# Minibinder variants against a COX assembly mitochondrial protein

The target is the COX assembly mitochondrial protein from Saccharomycetaceae.

Target sequence: MSEGVERSTDASKHRTRLPLWALSPREEQKARSNLKDYTYEQCHDYVEAMANCAREHGIKVFPACDVQRQKMKDCLLFYQLDDKYLDHQRDLIILQKIEKLESQLNKKKEGSL

Starting binder sequence: NRLARLKAAIRREAERLSEEERNEVIGAIKIAESFMLELGASEEKIERFFESILSRLKSGRPVTFEEAIYMAQ

A model of the two together, with the target as the first chain:
Amino acid sequence: MSEGVERSTDASKHRTRLPLWALSPREEQKARSNLKDYTYEQCHDYVEAMANCAREHGIKVFPACDVQRQKMKDCLLFYQLDDKYLDHQRDLIILQKIEKLESQLNKKKEGSL
Amino acid sequence: NRLARLKAAIRREAERLSEEERNEVIGAIKIAESFMLELGASEEKIERFFESILSRLKSGRPVTFEEAIYMAQ
């Protein structure tokens, strides 16, 4: 624990040079949940357009809404099939852990003054 | 087949909805299932999705299109 604390004070310089701890199962679930929320935010206009089309056309939603359906599906799959977006959410969690450790060390330093 | 029974139960419960509500639920289910299959979702995940849809219908709180898509991700 002490070695990780000292090294974390330099984490803002080179994140890739620090020992990266594997995310816990809970943190992995958080990353996936965050990606799900991000995807929905990015695609929300397409989802809303498809929903409005479905309400307007009733039982004829296929084929009347096929354009809206394909656009929505393409948007959702864009973020869900490419691992770089999940990896970005993992990186954000790791960055938050580093920032928290740096804040804790700064508080200890200030308190010792 | 459990999935077929779930789909039949959902269609039966949806008959009690207004035309607009029924169309939204049916459309959402078709699109969400297609999405899960393209993502390689397990049969168990797909069944749990349909179980949740049925539970919402039986409780008088049918899912919206947006909710169904969120649940399918």

All structures here are computer models, and the effects on binding are predicted from them rather than measured.

## Helix 4 and the binder's C-terminus

What does Y70E, in the binder's helix 4, do to the starting design?

Result: The mutant is predicted to bind more weakly. Tyr70 lies against target Lys36 and Tyr40, with a hydrogen bond to target Asp37 and a backbone hydrogen bond to Lys36. The mutant cannot be placed reliably, but a short acid seems a poor substitute for a ring beside an aspartate. The starting design remains the template, the best design so far, on which each new mutant is built.

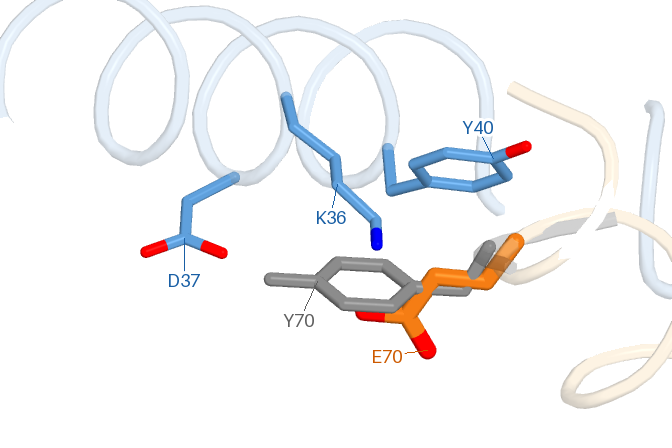
Y70E with target Lys36, Asp37 and Tyr40, showing the old side chain in gray, the new one in orange and target residues in blue. Only one of the repeated predictions is pictured each time, with dashes for its possible hydrogen bonds; the text goes by what most predictions agree on, which may be fewer bonds.

What happens with F65N/M71E, both in helix 4?

Result: Predicted binding is about the same, and the template is kept. Phe65 touches target Val47, Met50, Ala51 and Met72, whereas Asn65 keeps only Ala51. Glu71 grazes target Lys36, where Met71 has no steady partner. Contacts elsewhere come and go, and gains such as binder Ile69 reaching target Val47 may offset the missing ring.

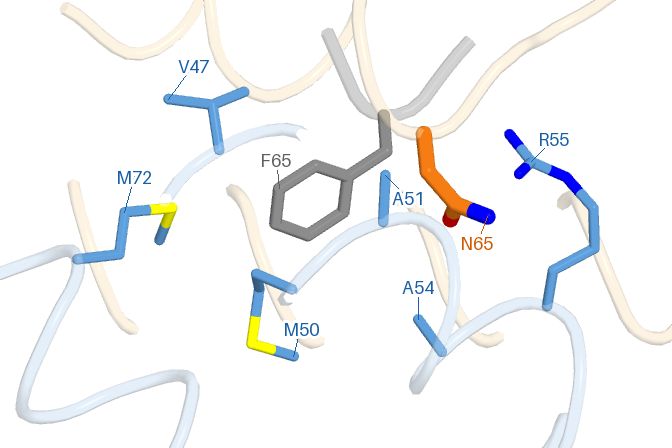
F65N with target Val47, Met50, Ala51 and Met72.

How does K30L/Q73L, with leucines in helix 2 and at the C-terminus, compare?

Result: The modelled interaction gets stronger, and this mutant becomes the template. Leu30 rests on target Phe62, as the lysine does. While Gln73 meets only target Lys36, Leu73 also reaches Tyr40, Leu76 and Gln80, and binder Ile69 picks up target Val47. Covering more nonpolar surface is a plausible cause, though this mutant cannot separate the two mutations.

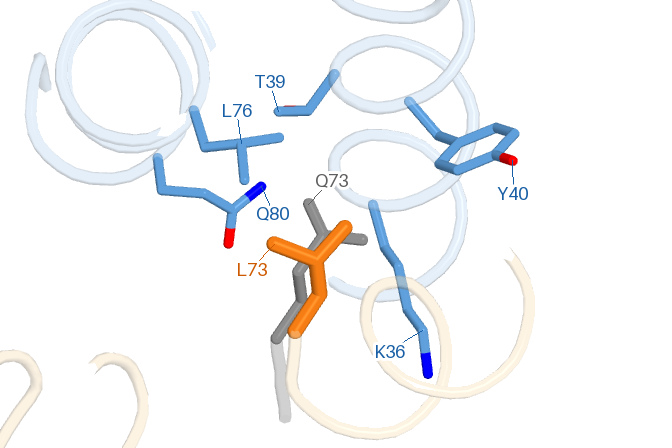
Q73L with target Lys36, Thr39, Tyr40, Leu76 and Gln80.

## The target-facing sides of helices 2 and 4

What follows from N23A/E38W in helix 2?

Result: This mutant is predicted to bind much more weakly than the template. Ala23 keeps the asparagine's contact with target Gly58 and adds Ile59. Trp38 lies against target Lys73 and Leu77 but cannot form Glu38's salt bridge to that lysine. The extra nonpolar contact may be a poor trade for the charge pair, although either mutation could be responsible.

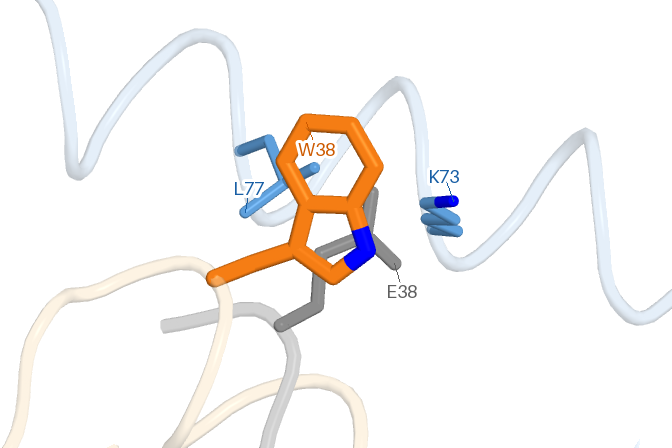
E38W beside target Lys73 and Leu77.

And I69Y, which puts an aromatic ring in helix 4?

Result: The modelled interaction gets far weaker. Ile69 sits against target Val47 and Met72, a hydrophobic surface well suited to a compact aliphatic side chain. The mutant has no dependable bound arrangement, so it is only an inference that tyrosine is too long or too polar here.

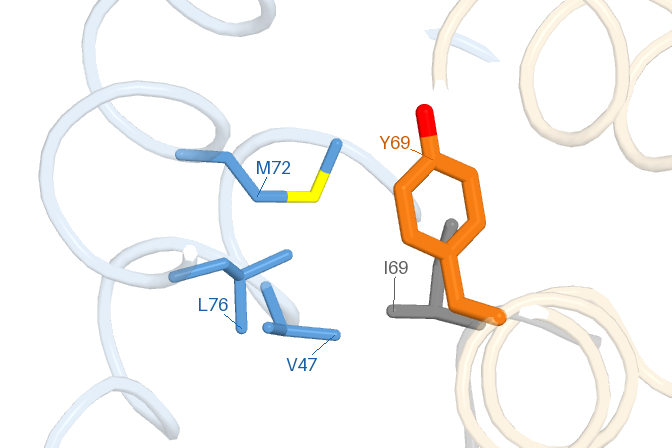
I69Y with target Val47, Met72 and Leu76.

What comes of G27A, which adds a methyl group to helix 2?

Result: The mutant is predicted to bind more tightly and becomes the template. Gly27 has no steady target contact, and Ala27 only brushes target Val61. So light a touch may not explain the whole gain. Alanine also favors helices more than glycine does, which could steady this part of the binder.

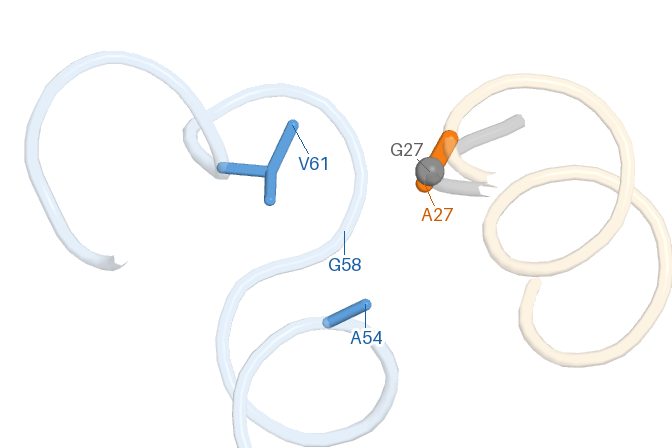
G27A near target Ala54, Gly58 and Val61.

## Around the aromatic residues of helix 4

How does the binder fare with E38D/Y70R, in helices 2 and 4?

Result: Predicted binding weakens. Asp38 preserves the salt bridge to target Lys73. Arg70 turns the hydrogen bond with target Asp37 into a salt bridge and stays on Tyr40 but leaves Lys36, while binder Leu73 loses target Leu76. The new charge pair may not repay the lost packing, though the shorter acid at 38 could also contribute.

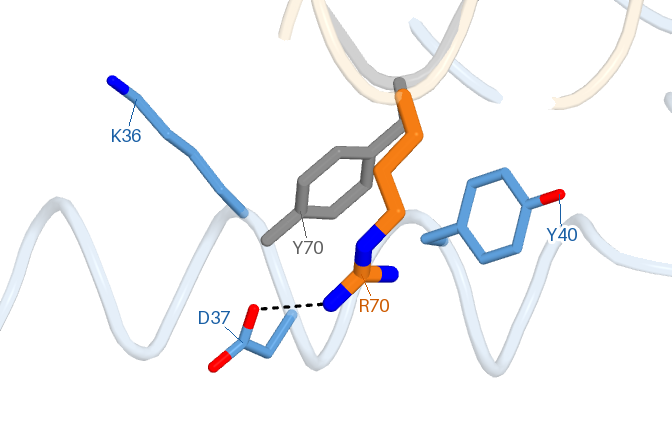
Y70R with target Lys36, Asp37 and Tyr40.

What is the effect of F65R in helix 4?

Result: Much weaker binding is predicted. In the template, Phe65 covers target Met50, Ala51 and Met72. The mutant's placement is too uncertain to read contacts from, but holding a long, charged side chain against that nonpolar patch would probably be costly.

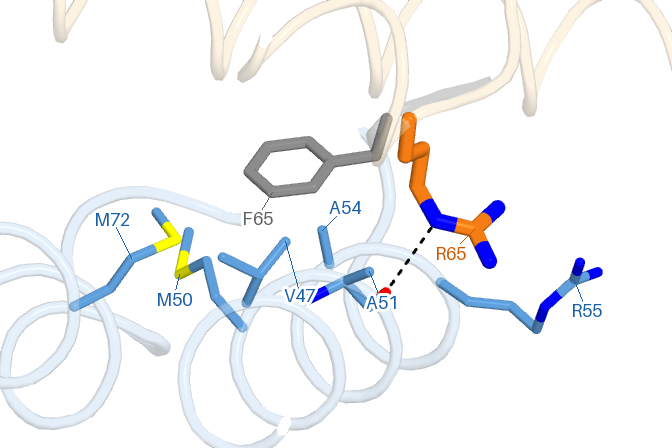
F65R with target Met50, Ala51, Arg55 and Met72.

What about F65S at the same position?

Result: The modelled interaction gets weaker. Ser65 gives up the ring's contacts for a hydrogen bond to target Arg69, and the binder shifts. Binder Ile31, Leu39 and Glu66 lose touch with target Arg69, Leu77 and Val47, respectively. Since asparagine is tolerated in F65N/M71E, the shift may matter more than the loss of the ring itself.

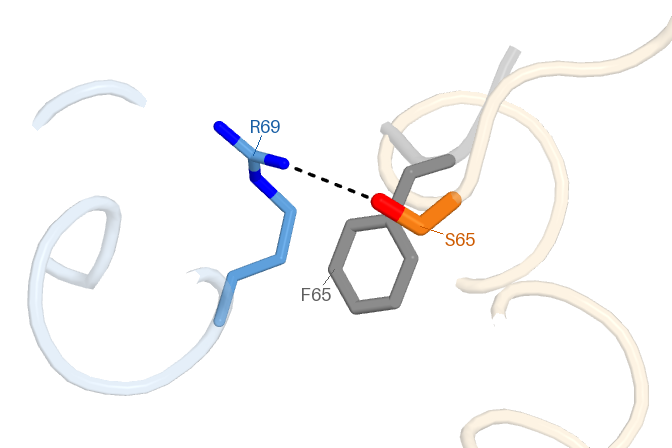
F65S and target Arg69, with the old binder laid onto the new pose.

How does Y70E behave now that the template carries G27A/K30L/Q73L?

Result: It is predicted to bind far more weakly. Glu70 still touches target Tyr40 but loses the tyrosine's packing on Lys36 and its hydrogen bond to Asp37. Binder Lys45 also ends up near target Lys36, so repulsion between positive charges may add to the cost.

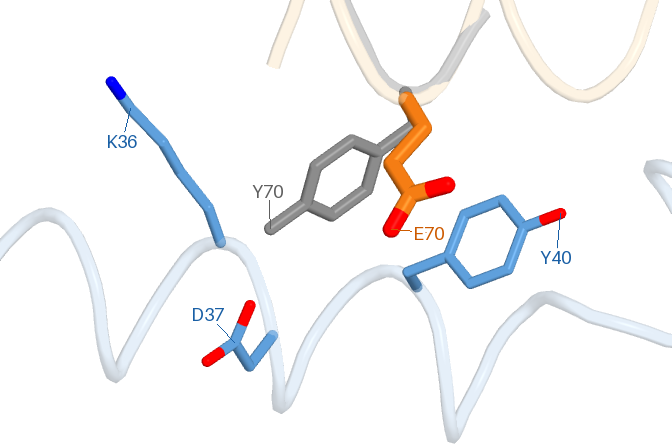
Y70E beside target Lys36, Asp37 and Tyr40.

## The helices and their adjoining loops

What does A27G/R61E, in helix 2 and a loop, do?

Result: The computed interaction weakens. Gly27 loses the light touch on target Val61, and binder Ile69 slips off target Val47. Neither arginine nor glutamate at 61 has a lasting target contact. The outcome agrees with the benefit of G27A alone, although the charge reversal may play a part.

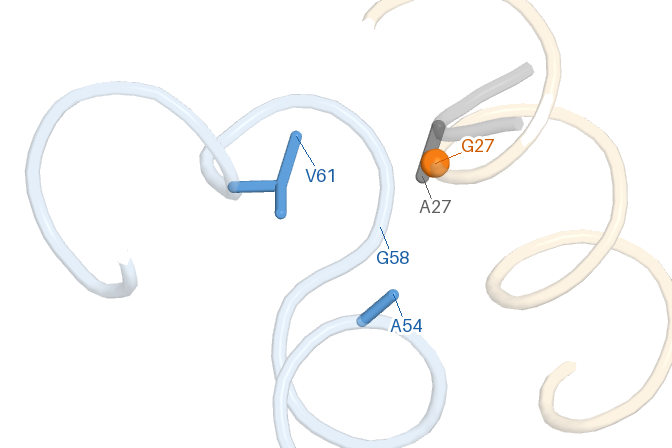
A27G near target Ala54, Gly58 and Val61.

How do the neighboring mutations I69K/Y70W fare in helix 4?

Result: Predicted binding falls sharply. The template sets Ile69 against target Val47 and Met72, and Tyr70 against target Lys36, Asp37 and Tyr40. No trustworthy pose emerges for the mutant. A charge on the hydrophobic patch and a larger ring lacking tyrosine's hydroxyl are both possible causes.

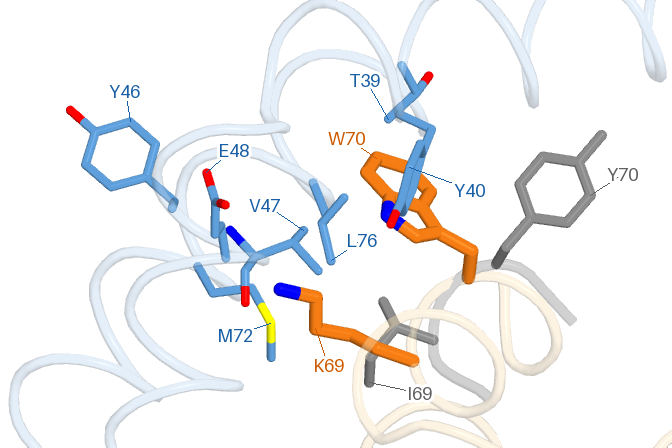
I69K/Y70W laid onto the earlier design's pose, with target residues including Tyr40, Val47, Met72 and Leu76.

What changes with K58R/L73Q, in helix 3 and at the C-terminus?

Result: This mutant is predicted to bind more weakly. Position 58 makes no steady contact with either side chain. Leu73 spans target Lys36, Thr39, Tyr40, Leu76 and Gln80, whereas Gln73 only touches Lys36 and hydrogen bonds to Gln80. Binder Ile69 also loses target Val47. Together with K30L/Q73L, this suggests that broad packing serves position 73 better than a hydrogen bond.

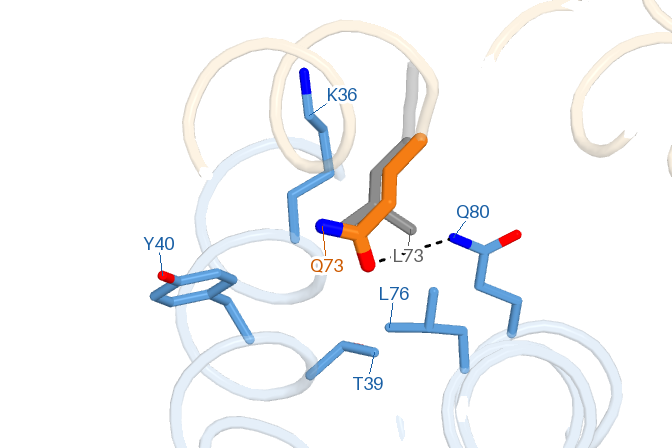
L73Q with target Lys36, Thr39, Tyr40, Leu76 and Gln80.

What happens when L73I moves the branch point of that side chain?

Result: The modelled interaction is essentially unchanged, and the template keeps leucine. Ile73 reaches the same target residues as Leu73, so this site appears to care more about hydrophobic bulk than about exact shape.

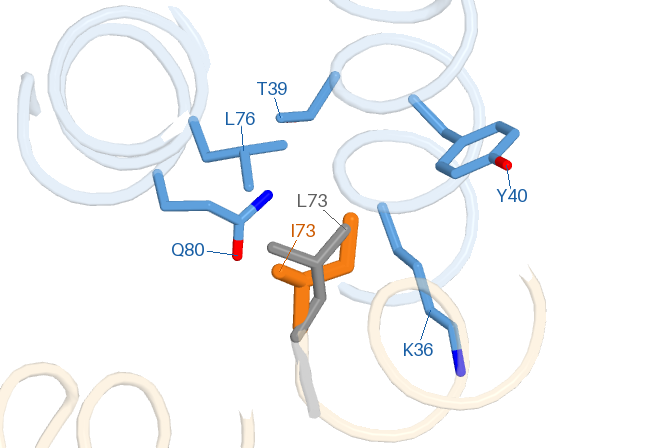
L73I against target Lys36, Thr39, Tyr40, Leu76 and Gln80.

## Charged positions and their neighbors

How does the charge reversal E66K in helix 4 turn out?

Result: Weaker binding is predicted. Glu66 forms a salt bridge with target Arg55 and touches Val47 and Ala51. Lys66 keeps Val47, pairs with target Glu48 instead and makes a backbone hydrogen bond to target Tyr40. Meanwhile, binder Phe65 gains the contact with Val47 that Ile69 loses. Salt bridges are apparently not interchangeable here, and the one to Arg55 may seat the helix better.

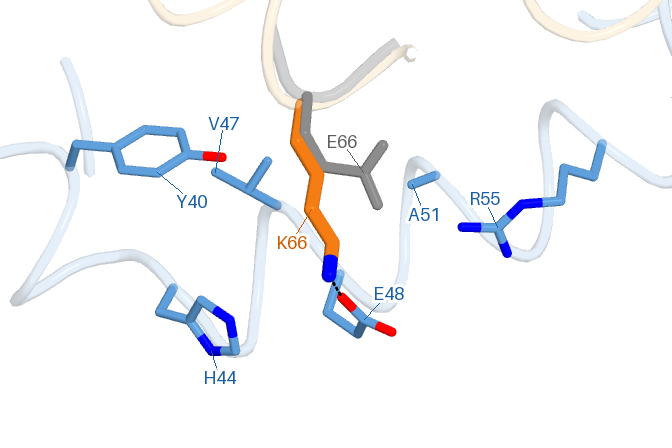
E66K with target Tyr40, Val47, Glu48, Ala51 and Arg55.

What does L30K, which returns lysine to helix 2, do on its own?

Result: The modelled interaction gets stronger, making this mutant the template. Both side chains lie on target Phe62, so the contacts do not explain the gain. Lysine may suit a partly exposed site, with its carbon chain on the ring and its charge in water. This also points to Q73L as the likely source of the gain in K30L/Q73L.

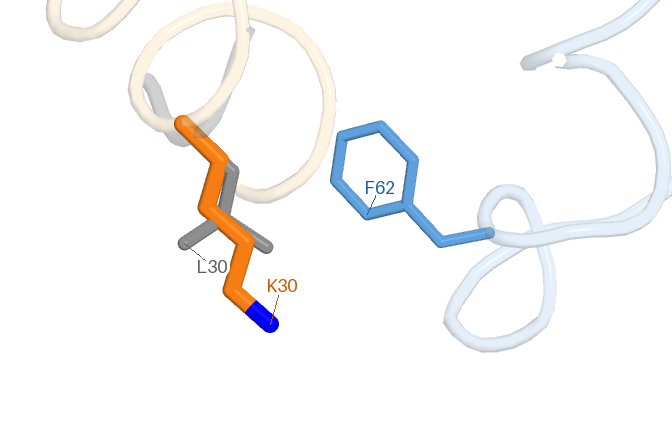
L30K beside target Phe62.

What is the outcome of E24S/Y70E, in helices 2 and 4?

Result: The mutant is predicted to bind much more weakly. Ser24 loses Glu24's packing and salt bridge with target Arg55, and binder Glu66 loses its bridge to the same arginine. Glu70 keeps target Tyr40 but leaves Lys36 and brings a negative charge close to Asp37, while binder Leu73 loses target Thr39. Both mutations probably contribute.

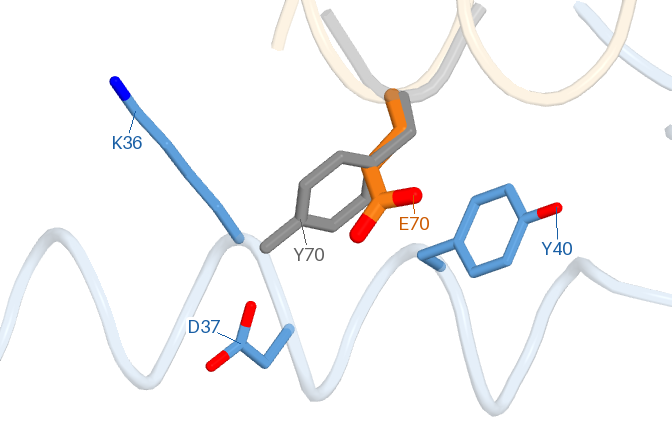
Y70E with target Lys36, Asp37 and Tyr40.

How does I31V/E38A, with two smaller side chains in helix 2, compare?

Result: The modelled interaction gets weaker, so the template stands. Val31 retains isoleucine's contacts with target Phe62 and Arg69. Ala38 touches target Leu77 but gives up the packing and salt bridge with Lys73, and binder Leu73 loses target Thr39 and Leu76. As in N23A/E38W, the missing charge pair is a likely factor, though it is not tested alone.

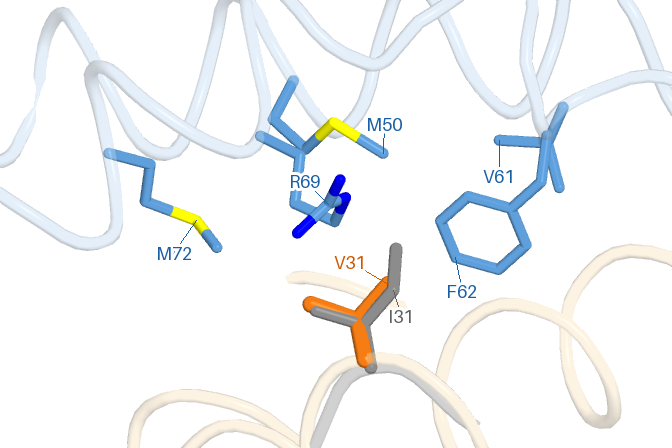
I31V with target Met50, Val61, Phe62, Arg69 and Met72.

## The interface as a whole

The best design of the series carries G27A/Q73L and is predicted to bind far more tightly than the start, with a confidently modelled interface.

Final binder sequence: NRLARLKAAIRREAERLSEEERNEVIAAIKIAESFMLELGASEEKIERFFESILSRLKSGRPVTFEEAIYMAL

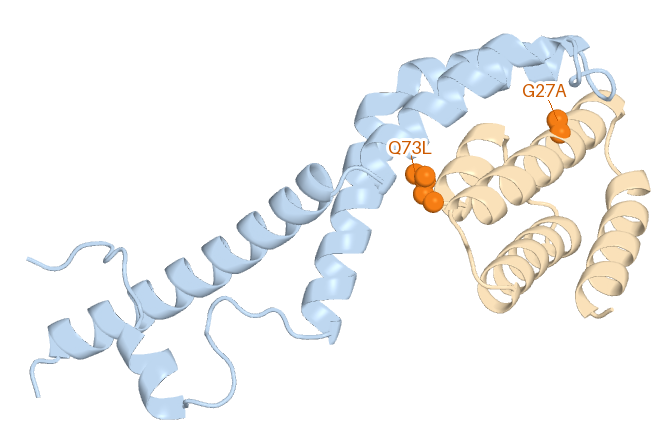
The final complex, with the target in pale blue, the binder in pale orange and side chains that differ from the start as orange spheres.

The predictions favor a binder that covers the target's nonpolar surface with helices 2 and 4 and pairs with the charges around it. On helix 4, they favor tyrosine at 70, which combines packing on target Lys36 and Tyr40 with a hydrogen bond to Asp37, and a compact hydrophobic residue at 69 for target Val47 and Met72. Phenylalanine suits position 65, though asparagine is tolerated alongside M71E. Either leucine or isoleucine serves at 73.

On helix 2, the models prefer alanine to glycine at 27 and lysine to leucine at 30. Binder Ile31, Phe35 and Leu39 supply further packing, though the latter two are never varied. Glutamates appear best at 24 and 66, facing target Arg55, and at 38, facing target Lys73, although only position 66 is tested alone.

The predictions argue against tyrosine at 69, arginine or serine at 65, lysine at 66 and an acid at 70 beside target Asp37. They also discourage giving up broad packing for a new hydrogen bond or salt bridge.